# Substitutions in a minibinder against a WXG100 family protein

The target was a WXG100 family type VII secretion target from Actinomycetes.

Target sequence: MIISGTIALDPAAHAATTAAVRLRLEHLEERRRAAELSVERVLTTWRGDAAELFRTRWEEWNRGALAVIDQLSVAADGLDHARRSLAATDAESEQSTVRLTGRLG

Starting binder sequence: IDIEELFKIAKKNAKLTKKLLSLIDEFIDEDEEIAKVAVKVILDIIKDKFDKDLKKILKELKKLIN

Here is the predicted structure of the unmutated complex.
Amino acid sequence: MIISGTIALDPAAHAATTAAVRLRLEHLEERRRAAELSVERVLTTWRGDAAELFRTRWEEWNRGALAVIDQLSVAADGLDHARRSLAATDAESEQSTVRLTGRLG
Amino acid sequence: IDIEELFKIAKKNAKLTKKLLSLIDEFIDEDEEIAKVAVKVILDIIKDKFDKDLKKILKELKKLIN
């Protein structure tokens, strides 16, 4: 019975969750790009002090969003690396037993 | 993985969303009806789609790591 930190030791569930995170990350980029295209379109014709303030605030947001997306990608990569290391170490008896049982059964 | 740094920059980005949202209250340009509509659509994408999805991802990461 393992209490702390062992929830992340199921490699198959970990891999599925990491893949789902990567898919949602692609959706985040798609949403950022959709907003970006809309901003570019409206700023083609919208002029004035309000437009310039909006552009400035949008650029700040967009830079932050790109940083968040980049760090999420790094986090997903780190999760994949940790999963492979833990699975190779801990799965030799537990995962092999499960897979061997499936093959023999 | 630096999950604290990720949460920190995500929180900062959510504050930038609030700054964007506040612009709709500050500028009411009646001559720019099309721009106003387009800005509301952009803000809905940011608030209701991007930020919402980001929250879900962060919750999943927190459960997975902690």

All structures and binding effects described here were predicted by computation, not measured.

## N13Q and T17S

N13Q and T17S, in the binder's first helix, were predicted to favor binding. N13 had touched target G64 and hydrogen-bonded to the backbone of A65. Q13 kept both contacts, added a bond to the backbone of target W61, and packed against W61, A65 and V68. S17 preserved the threonine's hydrogen bond to target W61. Glutamine's longer reach plausibly helped, although neither substitution was tested alone. This mutant became the running best.

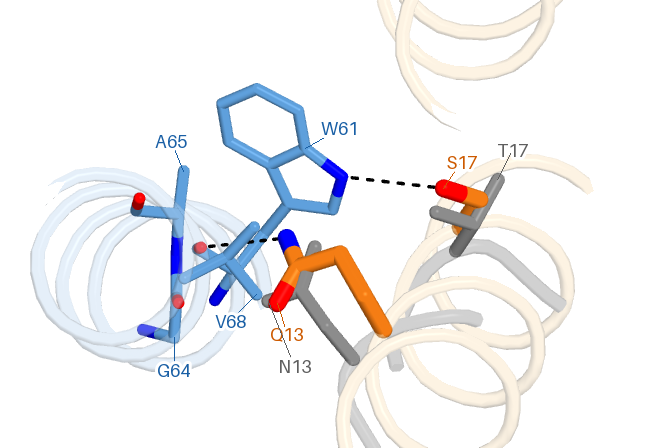
N13Q and T17S beside target W61, G64, A65 and V68, with old side chains gray, new ones orange and target residues blue. These views use one predicted model apiece and draw its polar contacts as dashes; the text goes by what most predictions agree on, which may be fewer bonds.

## D53L and K56E

D53L with K56E gave a better predicted binder than the running best. Binder D53 had formed salt bridges with target R24 and R31, whereas leucine packed against both, plus H27 and L28. Arginine has a hydrocarbon stem, so a nonpolar partner can suit it. K56E removed a positive charge near target R24, which gained a salt bridge with binder E60. Better packing and less repulsion may both have contributed, and the pair was carried forward.

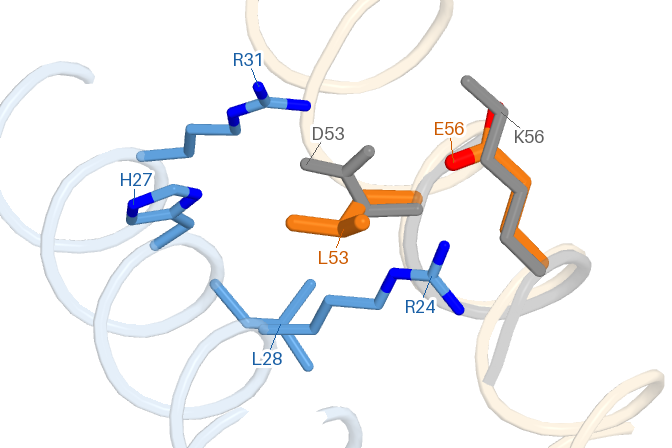
D53L and K56E beside target R24, H27, L28 and R31.

## E32K and L53Y

Against the running best, E32K with L53Y was predicted to underperform by a wide margin. Binder E32 had only grazed target W46, and lysine found no steady partner. Y53 still met target H27, L28 and R31 but lost R24, while binder K49 lost its backbone hydrogen bond with R31. The ring may have fitted this patch less well than leucine. Neither substitution was kept.

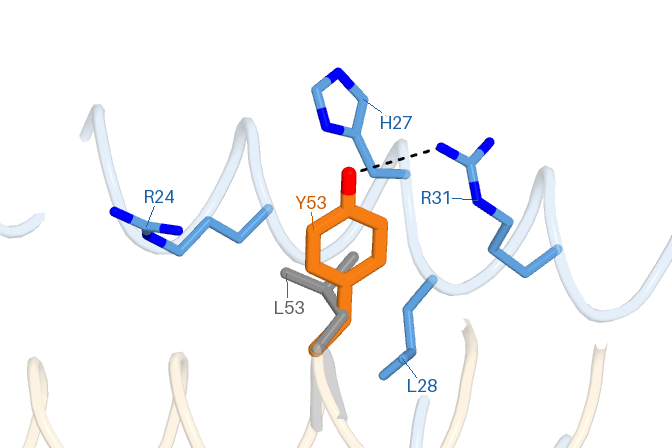
L53Y among target R24, H27, L28 and R31.

## D2P and I65Y

D2P and I65Y, near the binder's two ends, favored binding in the prediction. Position 2 had no steady target contact before or after. I65 had none either, but the larger tyrosine reached target L79, and binder I1 and I57 picked up target Q71 and L25, respectively. Extending the hydrophobic interface was a plausible benefit, though proline might also have helped by stiffening the N-terminus. Both joined the running best.

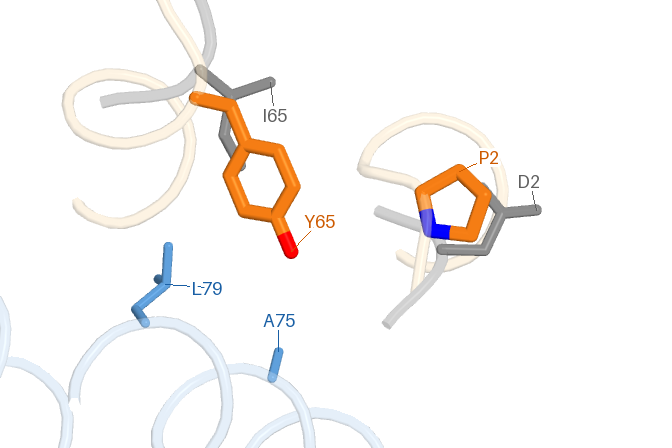
I65Y and D2P with target A75 and L79.

## L53K and L64A

With L53K and L64A, the binder was expected to be far poorer than the running best. K53 put a positive charge near target R24 and R31 and retained packing only with L28. Binder L64 had covered target H14, T17, T18 and L79, whereas alanine merely brushed T17 and L79. Repulsion and lost packing could each have hurt, and the mutant was dropped.

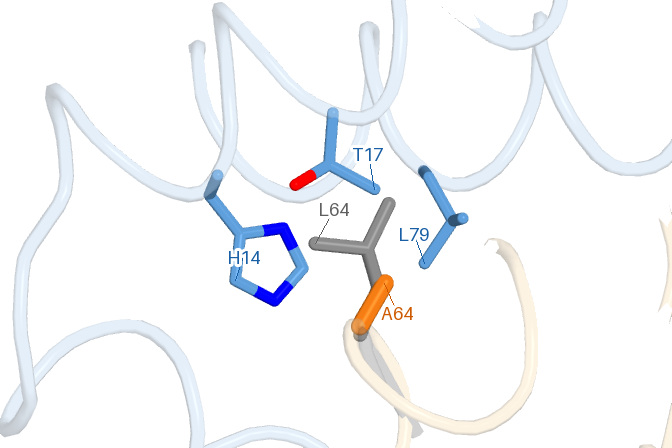
L64A near target H14, T17 and L79, with the old binder overlaid on the new pose.

## L20R and F50N

The pair L20R and F50N fell far below the running best in predicted binding and was discarded. Binder L20 had nestled against target F54, R57, W58 and W61, and binder F50 against target L28, R32, W61 and A65. The mutant could not be placed reliably on the target, so its contacts were unknown. Polar side chains presumably suited these largely hydrophobic sites poorly.

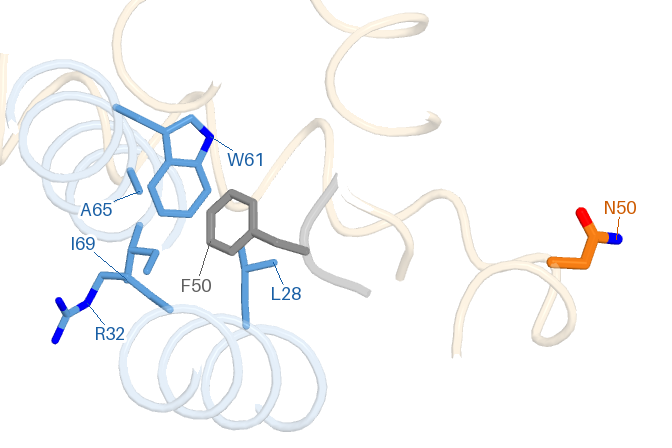
F50N near target L28, R32, W61, A65 and I69, with the mutant overlaid on the earlier design's pose.

## D51A and Y65W

D51A and Y65W, in the binder's second helix, were computed to strongly disfavor binding. A51 gave up a marginal contact with target W61, and W65 lay against target L79 as tyrosine had. Elsewhere, binder K19 and K49 lost their backbone hydrogen bonds with target R57 and R31. Contacts at the substituted positions did not explain so large a drop. The running best stood.

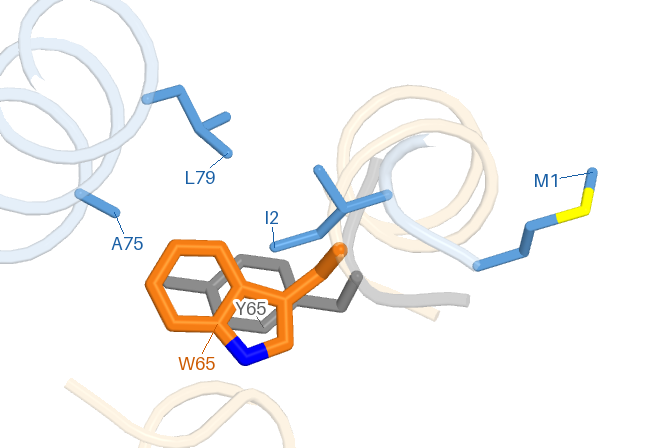
Y65W with target M1, I2, A75 and L79.

## A38M and L53Y

A38M with L53Y made a much poorer predicted binder than the running best. M38 touched target V42, just as alanine had, so its extra length brought no new partner. Y53 again lacked leucine's contact with target R24, and the backbone bond between binder K49 and target R31 again disappeared. That repetition cast suspicion on the tyrosine without clearing the methionine. Both were rejected.

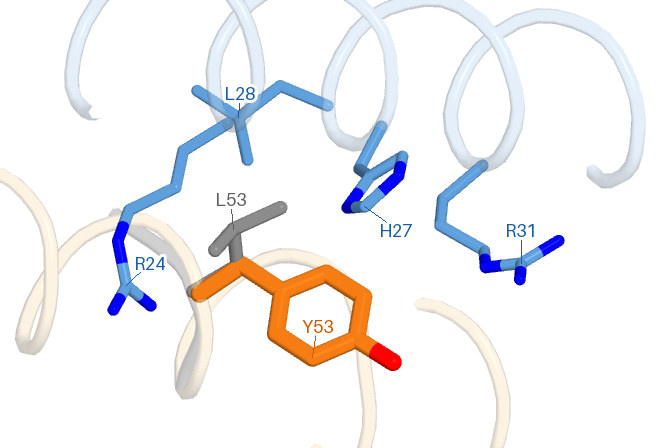
L53Y next to target R24, H27, L28 and R31.

## I1L and Q13M

Compared with the running best, I1L with Q13M was predicted to underperform. Binder position 1 traded target Q71 and V74 for A75, and binder L6 lost target Q71 and L72. M13 packed in much the same place as glutamine, but without an amide it lost the hydrogen bonds to the target backbone at W61 and A65. Either set of losses could have mattered, and neither substitution was retained.

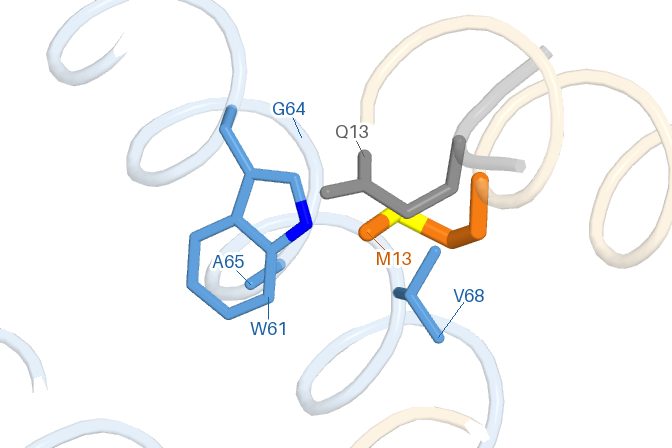
Q13M against target W61, G64, A65 and V68.

## F27V and I45T

F27V and I45T had a roughly neutral influence on modelled binding. In the binder's connecting loop, V27 kept target A50 and exchanged W46 for target L53, while binder I28 moved into contact with W46, perhaps compensating. T45 lost the isoleucine's contact with target A35, which appeared to matter little in this pairing. The running best was unchanged.

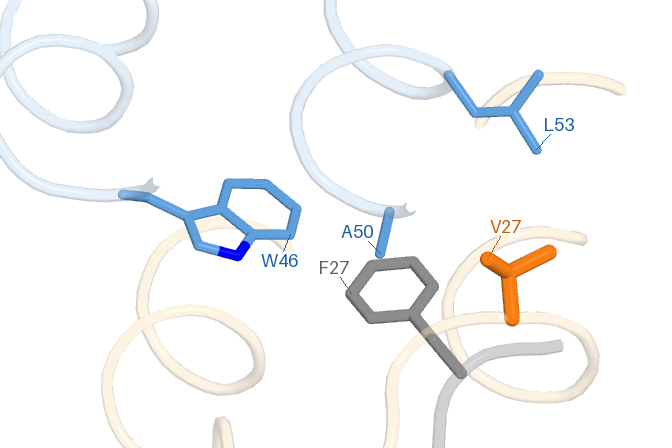
F27V near target W46, A50 and L53.

## E26D and F27I

The binder carrying E26D and F27I was predicted to be on par with the running best. E26 had only skimmed target L53 and R57, and the shorter aspartate made no steady contact. I27 held on to target W46 but not A50, suggesting that this loop position did not need an aromatic ring. The pair was not adopted.

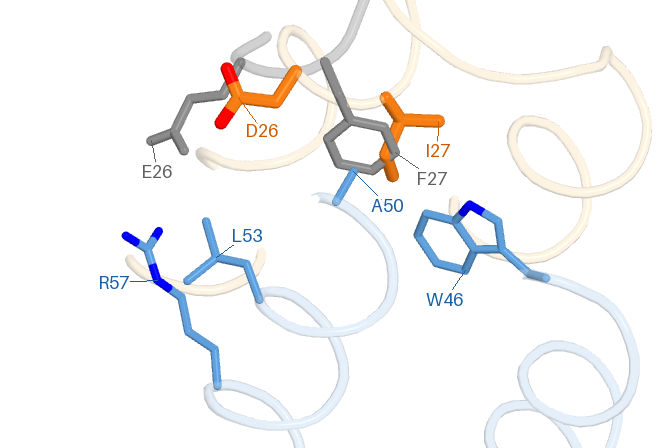
F27I and E26D with target W46, A50, L53 and R57.

## F27I and K49Y

Set against the running best, F27I with K49Y underperformed in the prediction and was left behind. I27 again touched only target W46. Y49 packed against target R31 but lacked the backbone hydrogen bond seen with lysine, and binder L53 lost contact with R31 too. Because F27I had been tolerated alongside E26D, K49Y was the likelier cause.

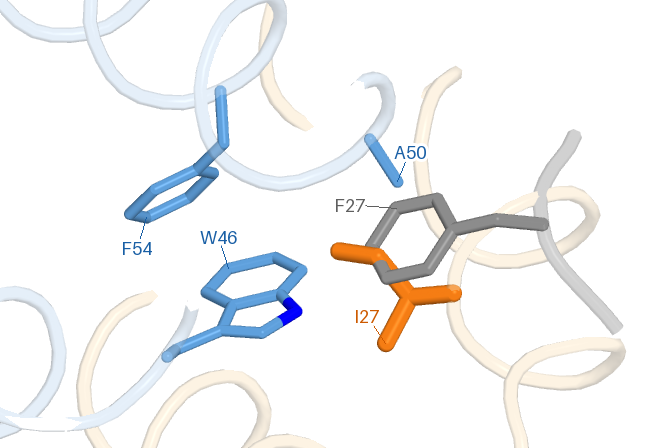
F27I beside target W46, A50 and F54.

## L53F and I57V

L53F and I57V, one turn apart on the binder's second helix, were predicted to disfavor binding heavily. Like tyrosine, F53 kept target H27, L28 and R31 but missed R24. The shorter V57 kept target R24 and L72 while losing L25 and L28. Together they probably loosened the fit along this target helix, and the mutant was set aside.

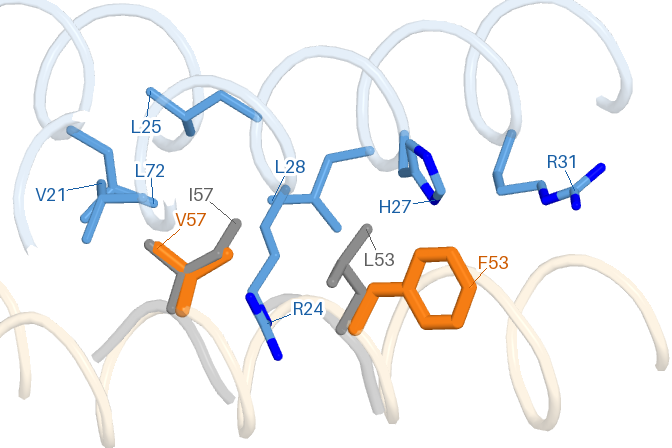
I57V and L53F with target V21, R24, L25, H27, L28, R31 and L72.

## L23F and L61M

L23F with L61M left predicted binding about level with the running best. F23 kept target L53 and F54, gained W46 and A50, and lost R57. M61 reached beyond target V21 to L72, A75 and A76. Meanwhile, binder F27 and I57 lost target W46 and L72, respectively, so the new side chains may simply have taken over their neighbors' contacts. Neither was carried forward.

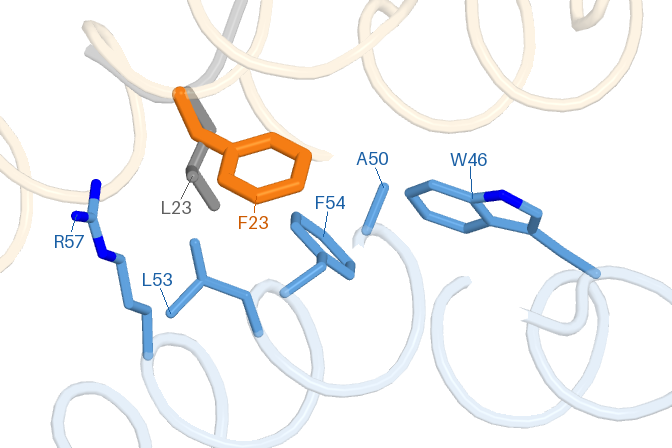
L23F among target W46, A50, L53, F54 and R57.

## E32Y and A35M

Together, E32Y and A35M roughly matched the running best in computed binding. Y32 turned a glancing contact with target W46 into packing, and M35 kept W46 while adding target V42. Binder I1, however, lost target Q71 and V74, which may have offset any gain. The running best stayed in place.

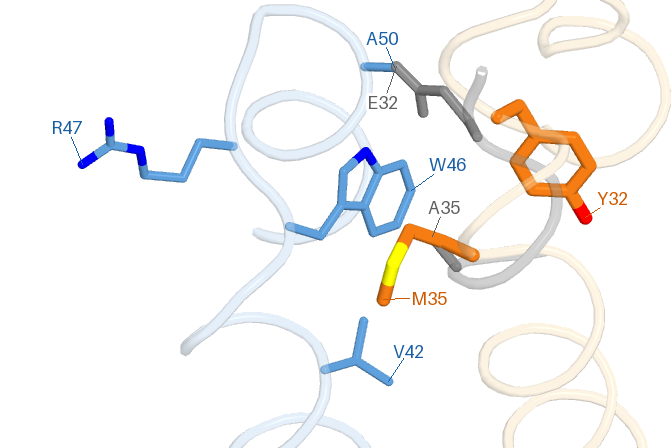
A35M and E32Y near target V42, W46, R47 and A50.

## K49I and E56A

K49I and E56A in the binder strongly disfavored predicted binding. I49 still touched target R31, but the backbone hydrogen bond was gone. A56, like glutamate, hardly reached target R24, though it removed a negative charge from that basic neighborhood. Binder L53 also lost its packing with both arginines, suggesting a disturbance of the whole patch. Both substitutions were dropped.

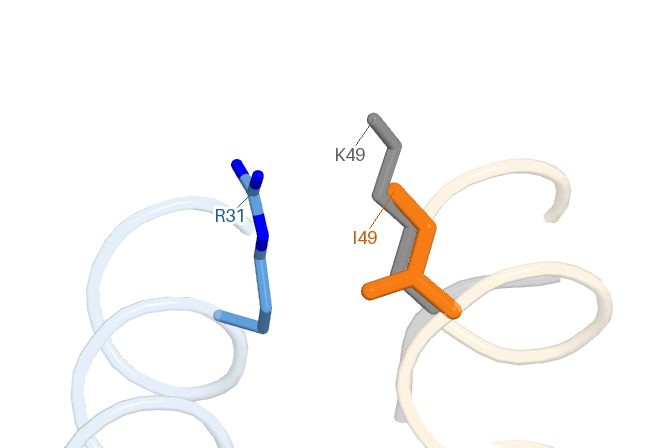
K49I beside target R31.

## S17A and L53Y

S17A with L53Y was expected to yield a far poorer binder than the running best. Without a hydroxyl, A17 lost the hydrogen bond to target W61. Y53 once more missed target R24, and binder K49 once more lost its backbone bond with target R31. Since the other L53Y mutants had also fared badly, any separate cost of S17A remained unclear. The pair was not kept.

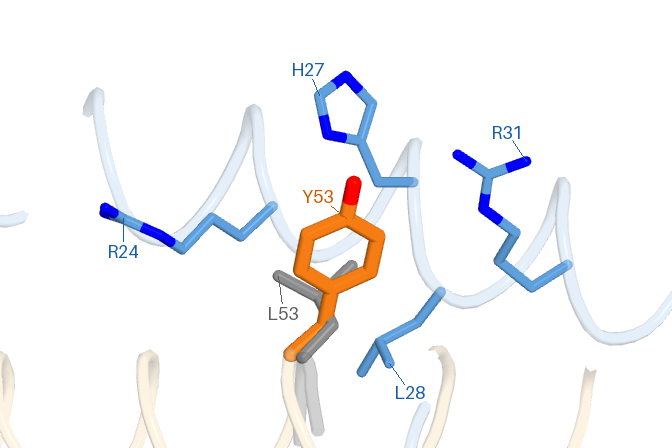
L53Y with target R24, H27, L28 and R31.

## The resulting design and what the predictions favored

The overall best design carried D2P, N13Q, T17S, D53L, K56E and I65Y. It was predicted to bind far better than the starting design, with a confidently modelled interface.

Final binder sequence: IPIEELFKIAKKQAKLSKKLLSLIDEFIDEDEEIAKVAVKVILDIIKDKFDKLLKEILKELKKLYN

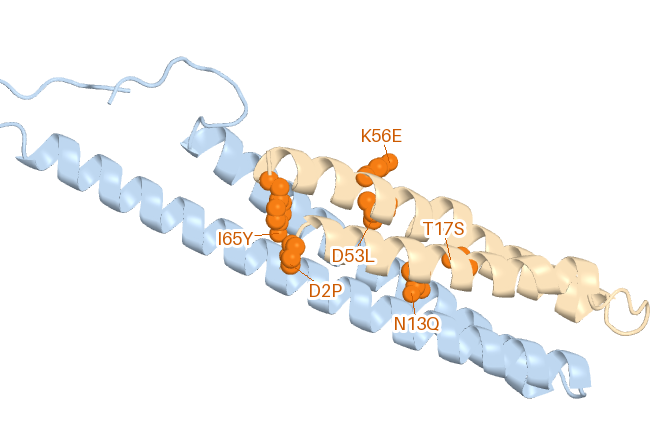
The whole final complex, with the target pale blue, the binder pale orange and side chains that differ from the start as orange spheres.

The predictions favored a broad hydrophobic face. Binder L20, L23, V39, I42, I46 and F50 covered the target's aromatic stretch of W46, F54, W58 and W61, while binder I57, L64 and Y65 extended the packing toward target L72 and L79. Mutants that made positions 20 and 50 polar, shortened 57 or 64, or paired Y65W with D51A did far worse. Because substitutions always came in pairs, preferences at single positions remained inferences.

Near target R24 and R31, the favored binder combination was K49, L53 and E56, with leucine packing against both arginines. Every mutant with an aromatic ring or lysine at position 53 fell sharply, and both that replaced K49 lost ground. Around target W61 and A65, the favored residues were hydrogen-bonding ones, glutamine at binder position 13 and serine at 17.

Binder position 27 accepted smaller hydrophobic residues, and different or bulkier side chains at 23, 32, 35 and 61 brought no clear gain. Overall, the predictions favored keeping the hydrophobic face and its hydrogen bonds intact, and avoiding rings or added positive charge beside target R24 and R31.